# Designing a minibinder against a YbjN domain-containing protein

The target is a YbjN domain-containing protein from the Asgard group.

Target sequence: MTMPEIPETLEKVKGWLDELNLNYFVSQKGNDIMLPYKIEGRTFDVRIAIGPDWMQLFCQIMTTAEIPEDLSEAIHSALLLANFNLNEVTYSIDPEGNIYSENDLPVNTDLVTFKSELGAVVFGYQYFYEQIAPKIGGKVQEMSKQKLGIT

Starting binder sequence: MEITDKDGVLTITIEGDRDELVAALRAHGVPVLDDDDEEDLIFLAKIQGARVLMELGGDVDAVESIEVSEEDGNIVIRVRRKQ

Every structure and every effect on binding described here comes from computational prediction rather than measurement.

## Step 1: D36N

With D36N, predicted binding is much weaker than for the starting design. Asp36, in a binder loop, forms a salt bridge with the target's Arg47, whereas the Asn36 variant cannot be placed reliably on the target. Asparagine has nearly the same shape but is neutral, which suggests that the charge matters. Asp36 stays.

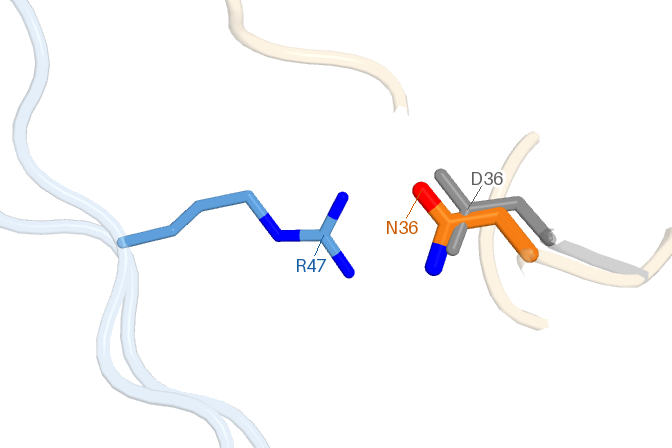
D36N laid onto the earlier design's pose near target Arg47, with the old side chain gray, the new one orange and the target's residues blue. Here and below, any dashes link polar atoms that lie close in one sampled model; only those that persist from model to model count as bonds in the text.

## Step 2: V60P

V60P increases predicted affinity and is carried forward. The binder's loop residue Val60 rests against target Phe25, while Pro60 has no lasting contact with the target. The contacts do not explain the gain, although proline restricts the backbone and may steady the loop.

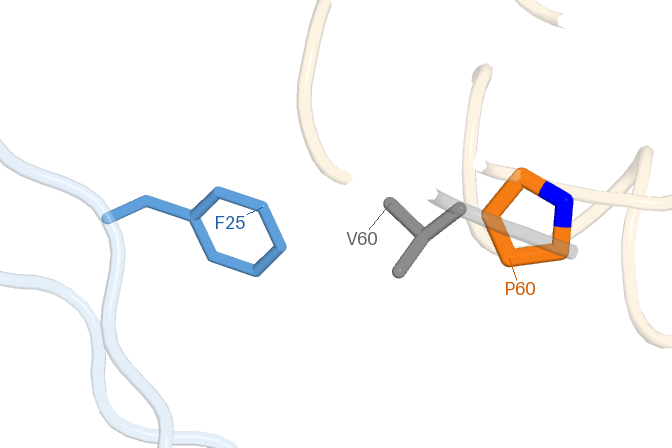
V60P beside target Phe25.

## Step 3: D36Y

The D36Y variant ranks far lower than the best design so far and is dropped. Tyrosine cannot reproduce the salt bridge from binder Asp36 to target Arg47, and no reliable binding arrangement emerges. A small and a large neutral replacement have now fared alike, pointing again to the negative charge.

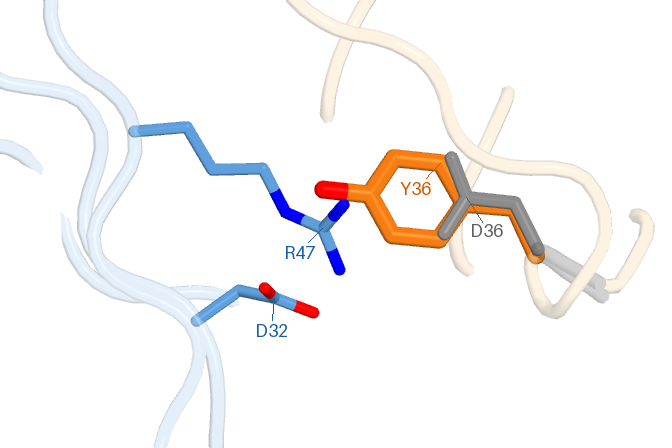
D36Y with target Asp32 and Arg47.

## Step 4: R26I

The predicted effect of R26I is strongly negative, so Arg26 remains. From the binder's first helix, this arginine forms salt bridges with target Asp94 and Glu96, lies against Gln60 and Thr63, and hydrogen-bonds to Gln60 through its backbone. With isoleucine, the binder's placement becomes uncertain. A short, branched hydrocarbon is probably a poor match for this acidic patch.

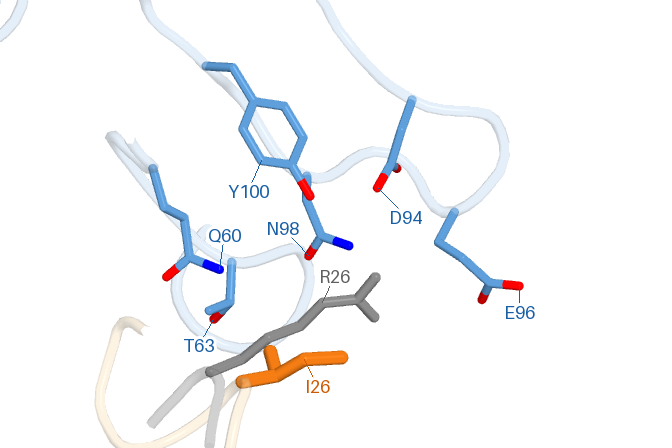
R26I among target Gln60, Thr63, Asp94 and Glu96.

## Step 5: L33R

Predicted binding is stronger with L33R, which joins V60P in the best design so far. In the binder's loop, Leu33 touches target Phe58. Arg33 keeps that contact, though it brings a positive charge near target Arg47. Arginine can lie favorably against an aromatic ring, which may outweigh the repulsion.

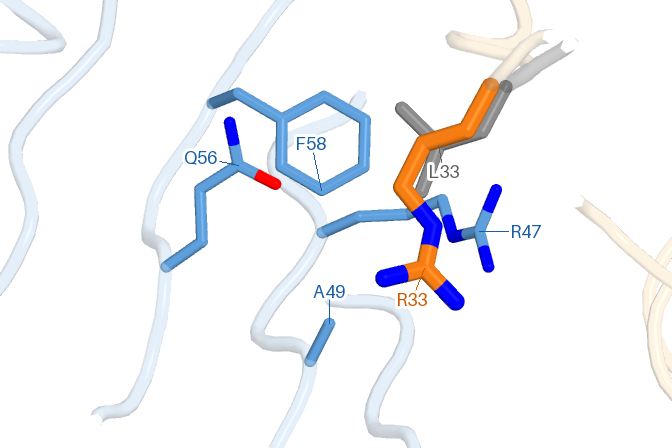
L33R with target Arg47, Ala49, Gln56 and Phe58.

## Step 6: V30I

V30I leaves predicted affinity essentially unchanged and is not kept. Either side chain at this binder loop position only grazes target Met34, Asp45 and Gln60. Next door, binder Pro31 trades a contact with target Asp45 for one with Met34. The extra carbon seems to find little to fill.

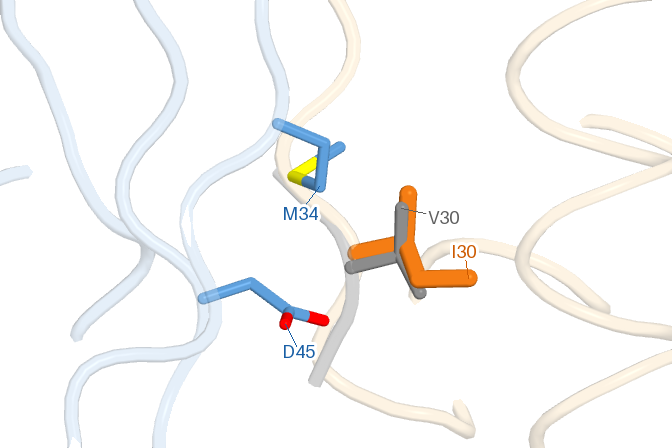
V30I near target Met34 and Asp45.

## Step 7: R26E

R26E sharply decreases predicted affinity and is discarded. Binder Arg26 pairs with target Asp94 and Glu96 and touches Gln60, Thr63 and Asn98, but the Glu26 variant has no dependable position on the target. Reversing the charge likely turns attraction to the two carboxylates into repulsion.

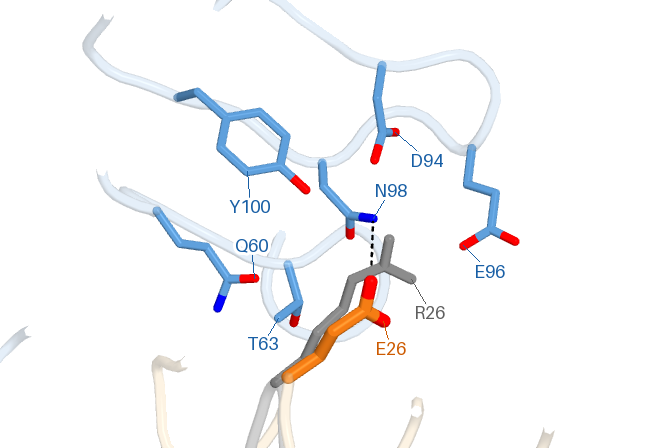
R26E among target Gln60, Asp94, Glu96 and Asn98.

## Step 8: F43D+I47V

Together, F43D+I47V make predicted binding much weaker, and neither is retained. Both sit in the binder's second helix. Phe43 covers target Phe25, Val26, Ser27, Asp32, Ile33 and Met34, whereas Asp43 touches Ser27 and Gln28 and hydrogen-bonds to the backbone of Lys29. Binder Val47 keeps Ile47's contacts with target Phe25 and Met34 and adds Ser27.

New contacts elsewhere, including a hydrogen bond from binder Lys46 to target Gln28, do not compensate. Losing the ring from a largely nonpolar patch is a plausible cause, but this step cannot separate the two substitutions.

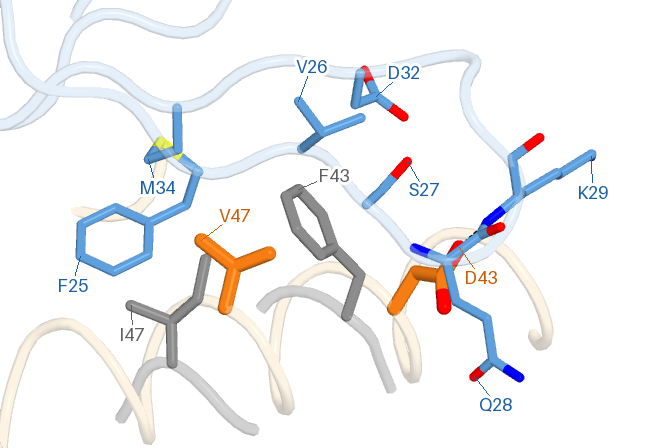
F43D+I47V with target Phe25, Ser27, Gln28, Lys29 and Met34.

## Step 9: F43W

With F43W, the design ranks about level with the best design so far, and Phe43 stays. Binder Trp43 covers the same target residues as phenylalanine and adds a hydrogen bond to the backbone of target Val26. Other contacts shift, with binder Leu44 leaving target Arg47, for example. The site appears to accept a larger aromatic ring without a net benefit.

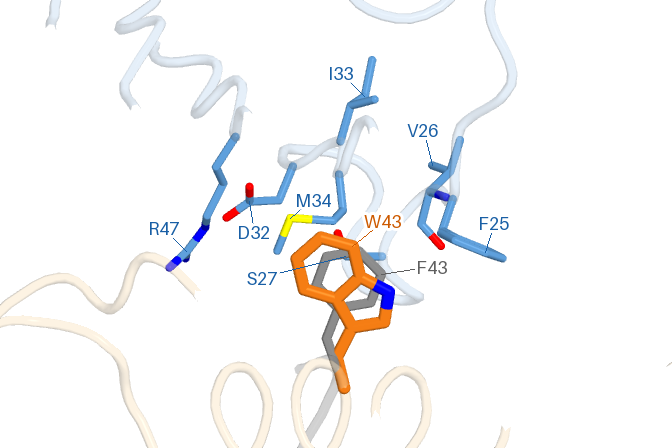
F43W with target Phe25, Val26, Ile33 and Met34.

## Step 10: E39R

E39R has a large negative predicted effect and is set aside. In the binder's second helix, both Glu39 and Arg39 lie against target Lys29, and in the variant binder Phe43 loses touch with target Ile33. These small contact changes hardly account for the drop. A likelier cause is the positive charge now placed beside the lysine.

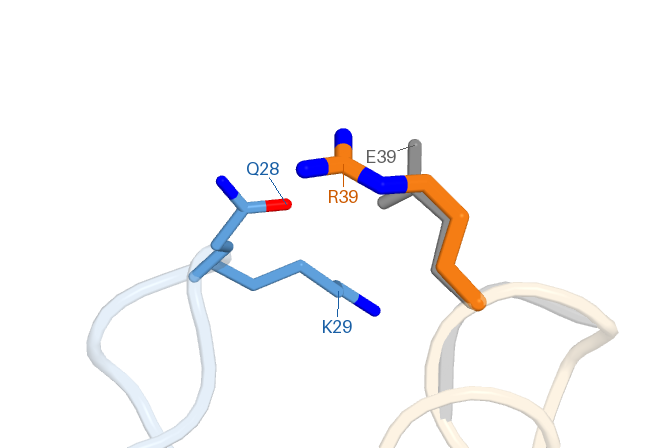
E39R beside target Gln28 and Lys29.

## Step 11: R26E+D34I

Predicted affinity decreases steeply with R26E+D34I, so both are dropped. Beforehand, binder Arg26 bridges to target Asp94 and Glu96, and the binder's loop residue Asp34 touches target Pro95. Afterward, the complex cannot be modelled with confidence. R26E alone was already very damaging, so little can be learned about D34I except that it offers no rescue.

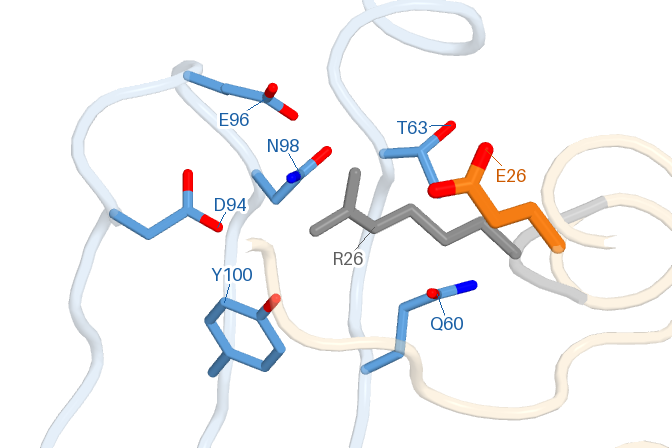
The R26E substitution with target Gln60, Thr63, Asp94 and Glu96.

## Step 12: D40A

The D40A variant ranks higher and becomes the best design so far. Asp40, in the binder's second helix, forms a salt bridge with target Lys29 but also sits near the negative target Asp32. Ala40 merely brushes target Asp32 and Arg47, and binder Arg33 gains a hydrogen bond to target Gln56. Relief of repulsion, perhaps helped by alanine's preference for helices, seems to be worth more than the lost salt bridge.

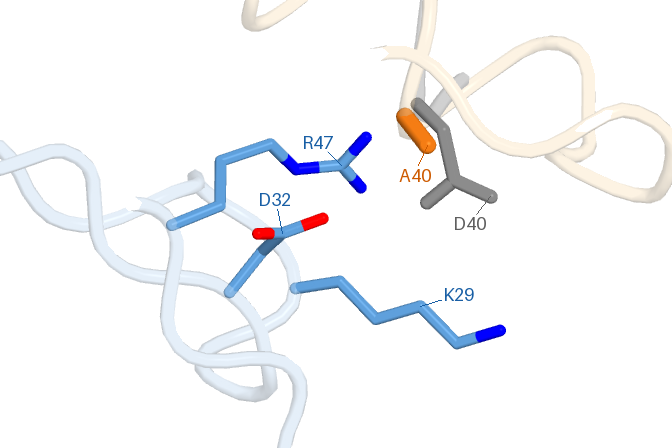
D40A with target Lys29, Asp32 and Arg47.

## Step 13: V30I

Tried with Ala40 in place, V30I again has a neutral predicted effect, and Val30 is retained. Binder Ile30 still only skims target Met34, Asp45 and Gln60. Binder Pro31 once more shifts from target Asp45 to Met34, and binder Asp34 loses its contact with target Pro95. The position appears peripheral in both backgrounds.

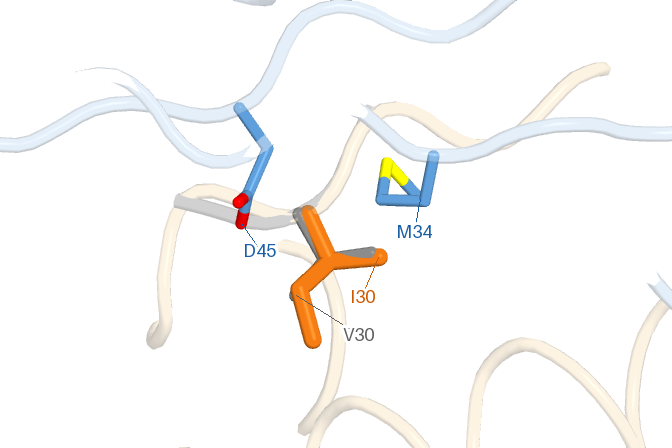
V30I alongside target Met34 and Asp45.

## Step 14: K46E

K46E weakens predicted binding and is not adopted. Lys46, in the binder's second helix, makes only glancing contact with target Gln28, and Glu46 makes no persistent contact at all. That difference explains little. Added negative charge may be unfavorable at longer range, since both proteins are acidic overall.

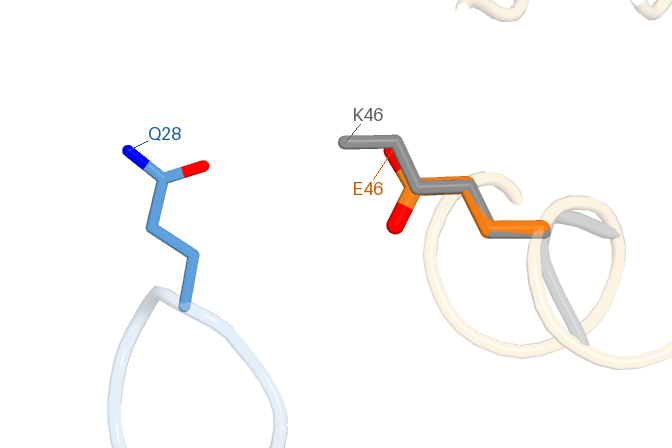
K46E near target Gln28.

## Step 15: E20A+Q48M

The predicted effect of E20A+Q48M is positive, and both are carried forward. Position 20 is in the binder's first helix and position 48 in its second, and neither holds a contact with the target before or after. Elsewhere, binder Pro31 gains target Met34. Binder Arg33 now touches target Ala49 and is no longer close to Arg47, though it gives up its hydrogen bond to Gln56. The benefit is presumably indirect and cannot be assigned to either substitution alone.

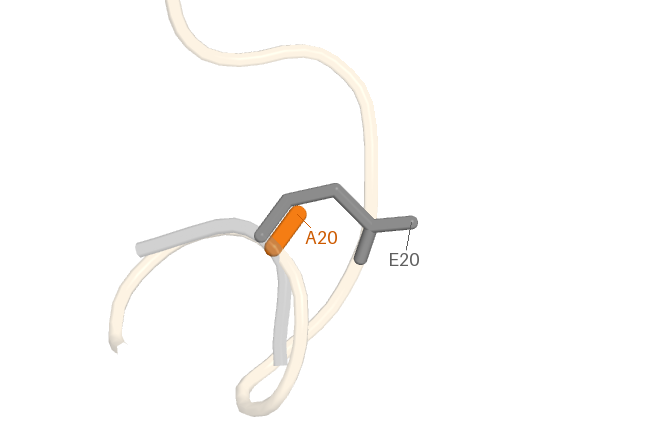
The E20A substitution, with no target residue close enough to be drawn.

## Step 16: F43H

Predicted binding becomes far weaker with F43H, which is rejected. Binder His43 keeps contact with target Ser27 and Asp32 but loses Phe25, Val26, Ile33 and Met34. These are the nonpolar partners of Phe43, suggesting that a smaller, more polar ring cannot serve this patch.

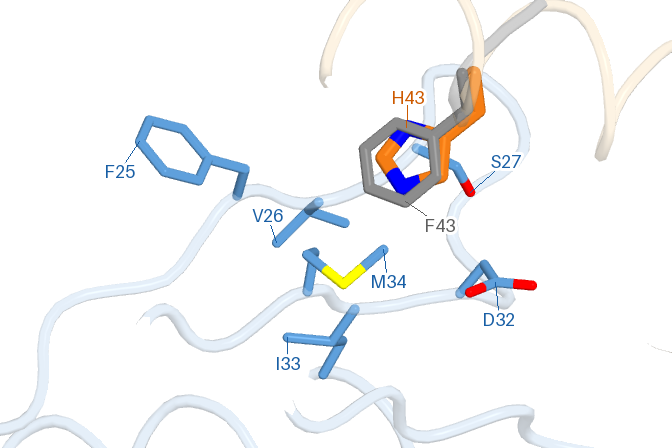
F43H with target Phe25, Ser27, Asp32 and Met34.

## Step 17: R26A

R26A ranks lower than the best design so far, so arginine stays. Binder Ala26 preserves the backbone hydrogen bond to target Gln60 but loses the salt bridges to Asp94 and Glu96 and the contacts with Thr63 and Asn98. The penalty is milder than for isoleucine or glutamate in earlier backgrounds, perhaps because alanine removes the attraction without adding branching or a repelling charge.

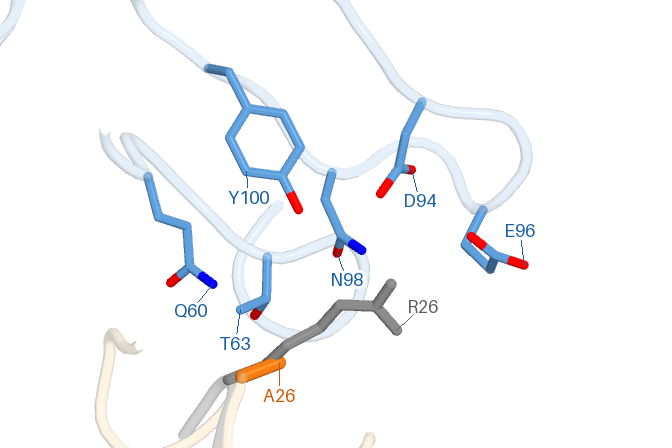
R26A among target Gln60, Thr63, Asp94, Glu96 and Asn98.

## Step 18: F43M

F43M greatly decreases predicted affinity and is discarded. Like histidine, binder Met43 reaches only target Ser27 and Asp32. New contacts from binder Glu39 to target Gln28 and the Lys29 backbone do not make up the difference. Being nonpolar is apparently insufficient here, and the patch seems to need a broad, flat ring.

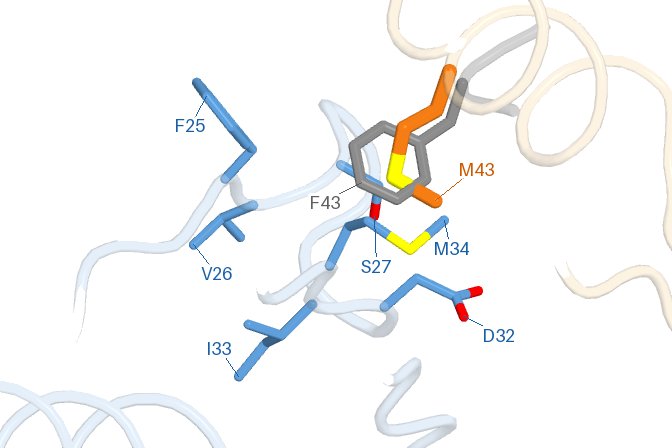
F43M with target Phe25, Ser27, Asp32 and Met34.

## Step 19: L44R

With L44R, predicted binding is much weaker, and Leu44 is kept. This leucine in the binder's second helix rests against target Arg47, while the Arg44 variant finds no well-defined placement. Crowding a second positive charge against that arginine probably causes repulsion.

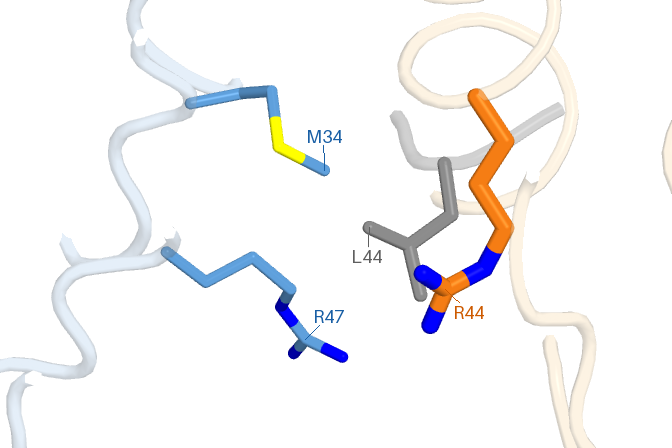
L44R beside target Met34 and Arg47.

## The overall best design

The best design carries E20A+L33R+D40A+Q48M+V60P. It ranks far higher than the starting design, and its interface is predicted with confidence.

Final binder sequence: MEITDKDGVLTITIEGDRDALVAALRAHGVPVRDDDDEEALIFLAKIMGARVLMELGGDPDAVESIEVSEEDGNIVIRVRRKQ

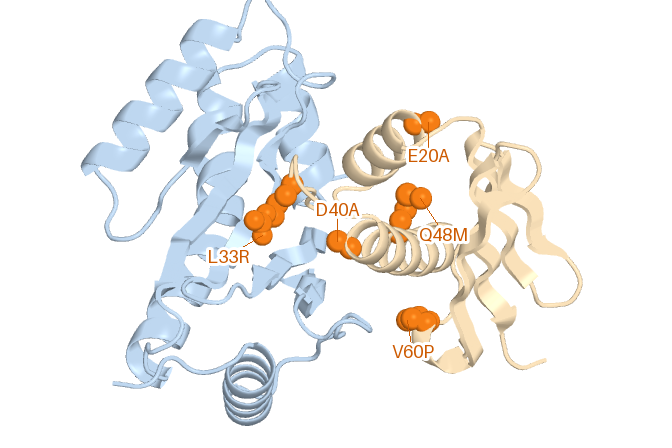
The whole final complex, with the target pale blue, the binder pale orange and the side chains that differ from the start as orange spheres.

## What this target wants from a binder

The predictions favor a large, mostly nonpolar aromatic residue at binder position 43, either phenylalanine or tryptophan, over the target patch around Phe25 and Met34. They also favor arginine at binder position 26, facing target Asp94 and Glu96, and both aspartate at 36 and leucine at 44 against target Arg47.

In the binder's loop, Arg33 is preferred to leucine beside target Phe58. Binder Pro31 and Val32 supply backbone hydrogen bonds, Asp37 and Arg51 form salt bridges, and Ile47 adds nonpolar contact, though none of these was tested alone. Alanine at 40, proline at 60 and the pair Ala20 and Met48 are favored despite little or no direct contact.

On the binder, the predictions argue against removing the charge at 26 or 36, placing histidine or methionine at 43, putting arginine at 39 or 44 next to the target's positive residues, and reversing the charge at 26 or 46.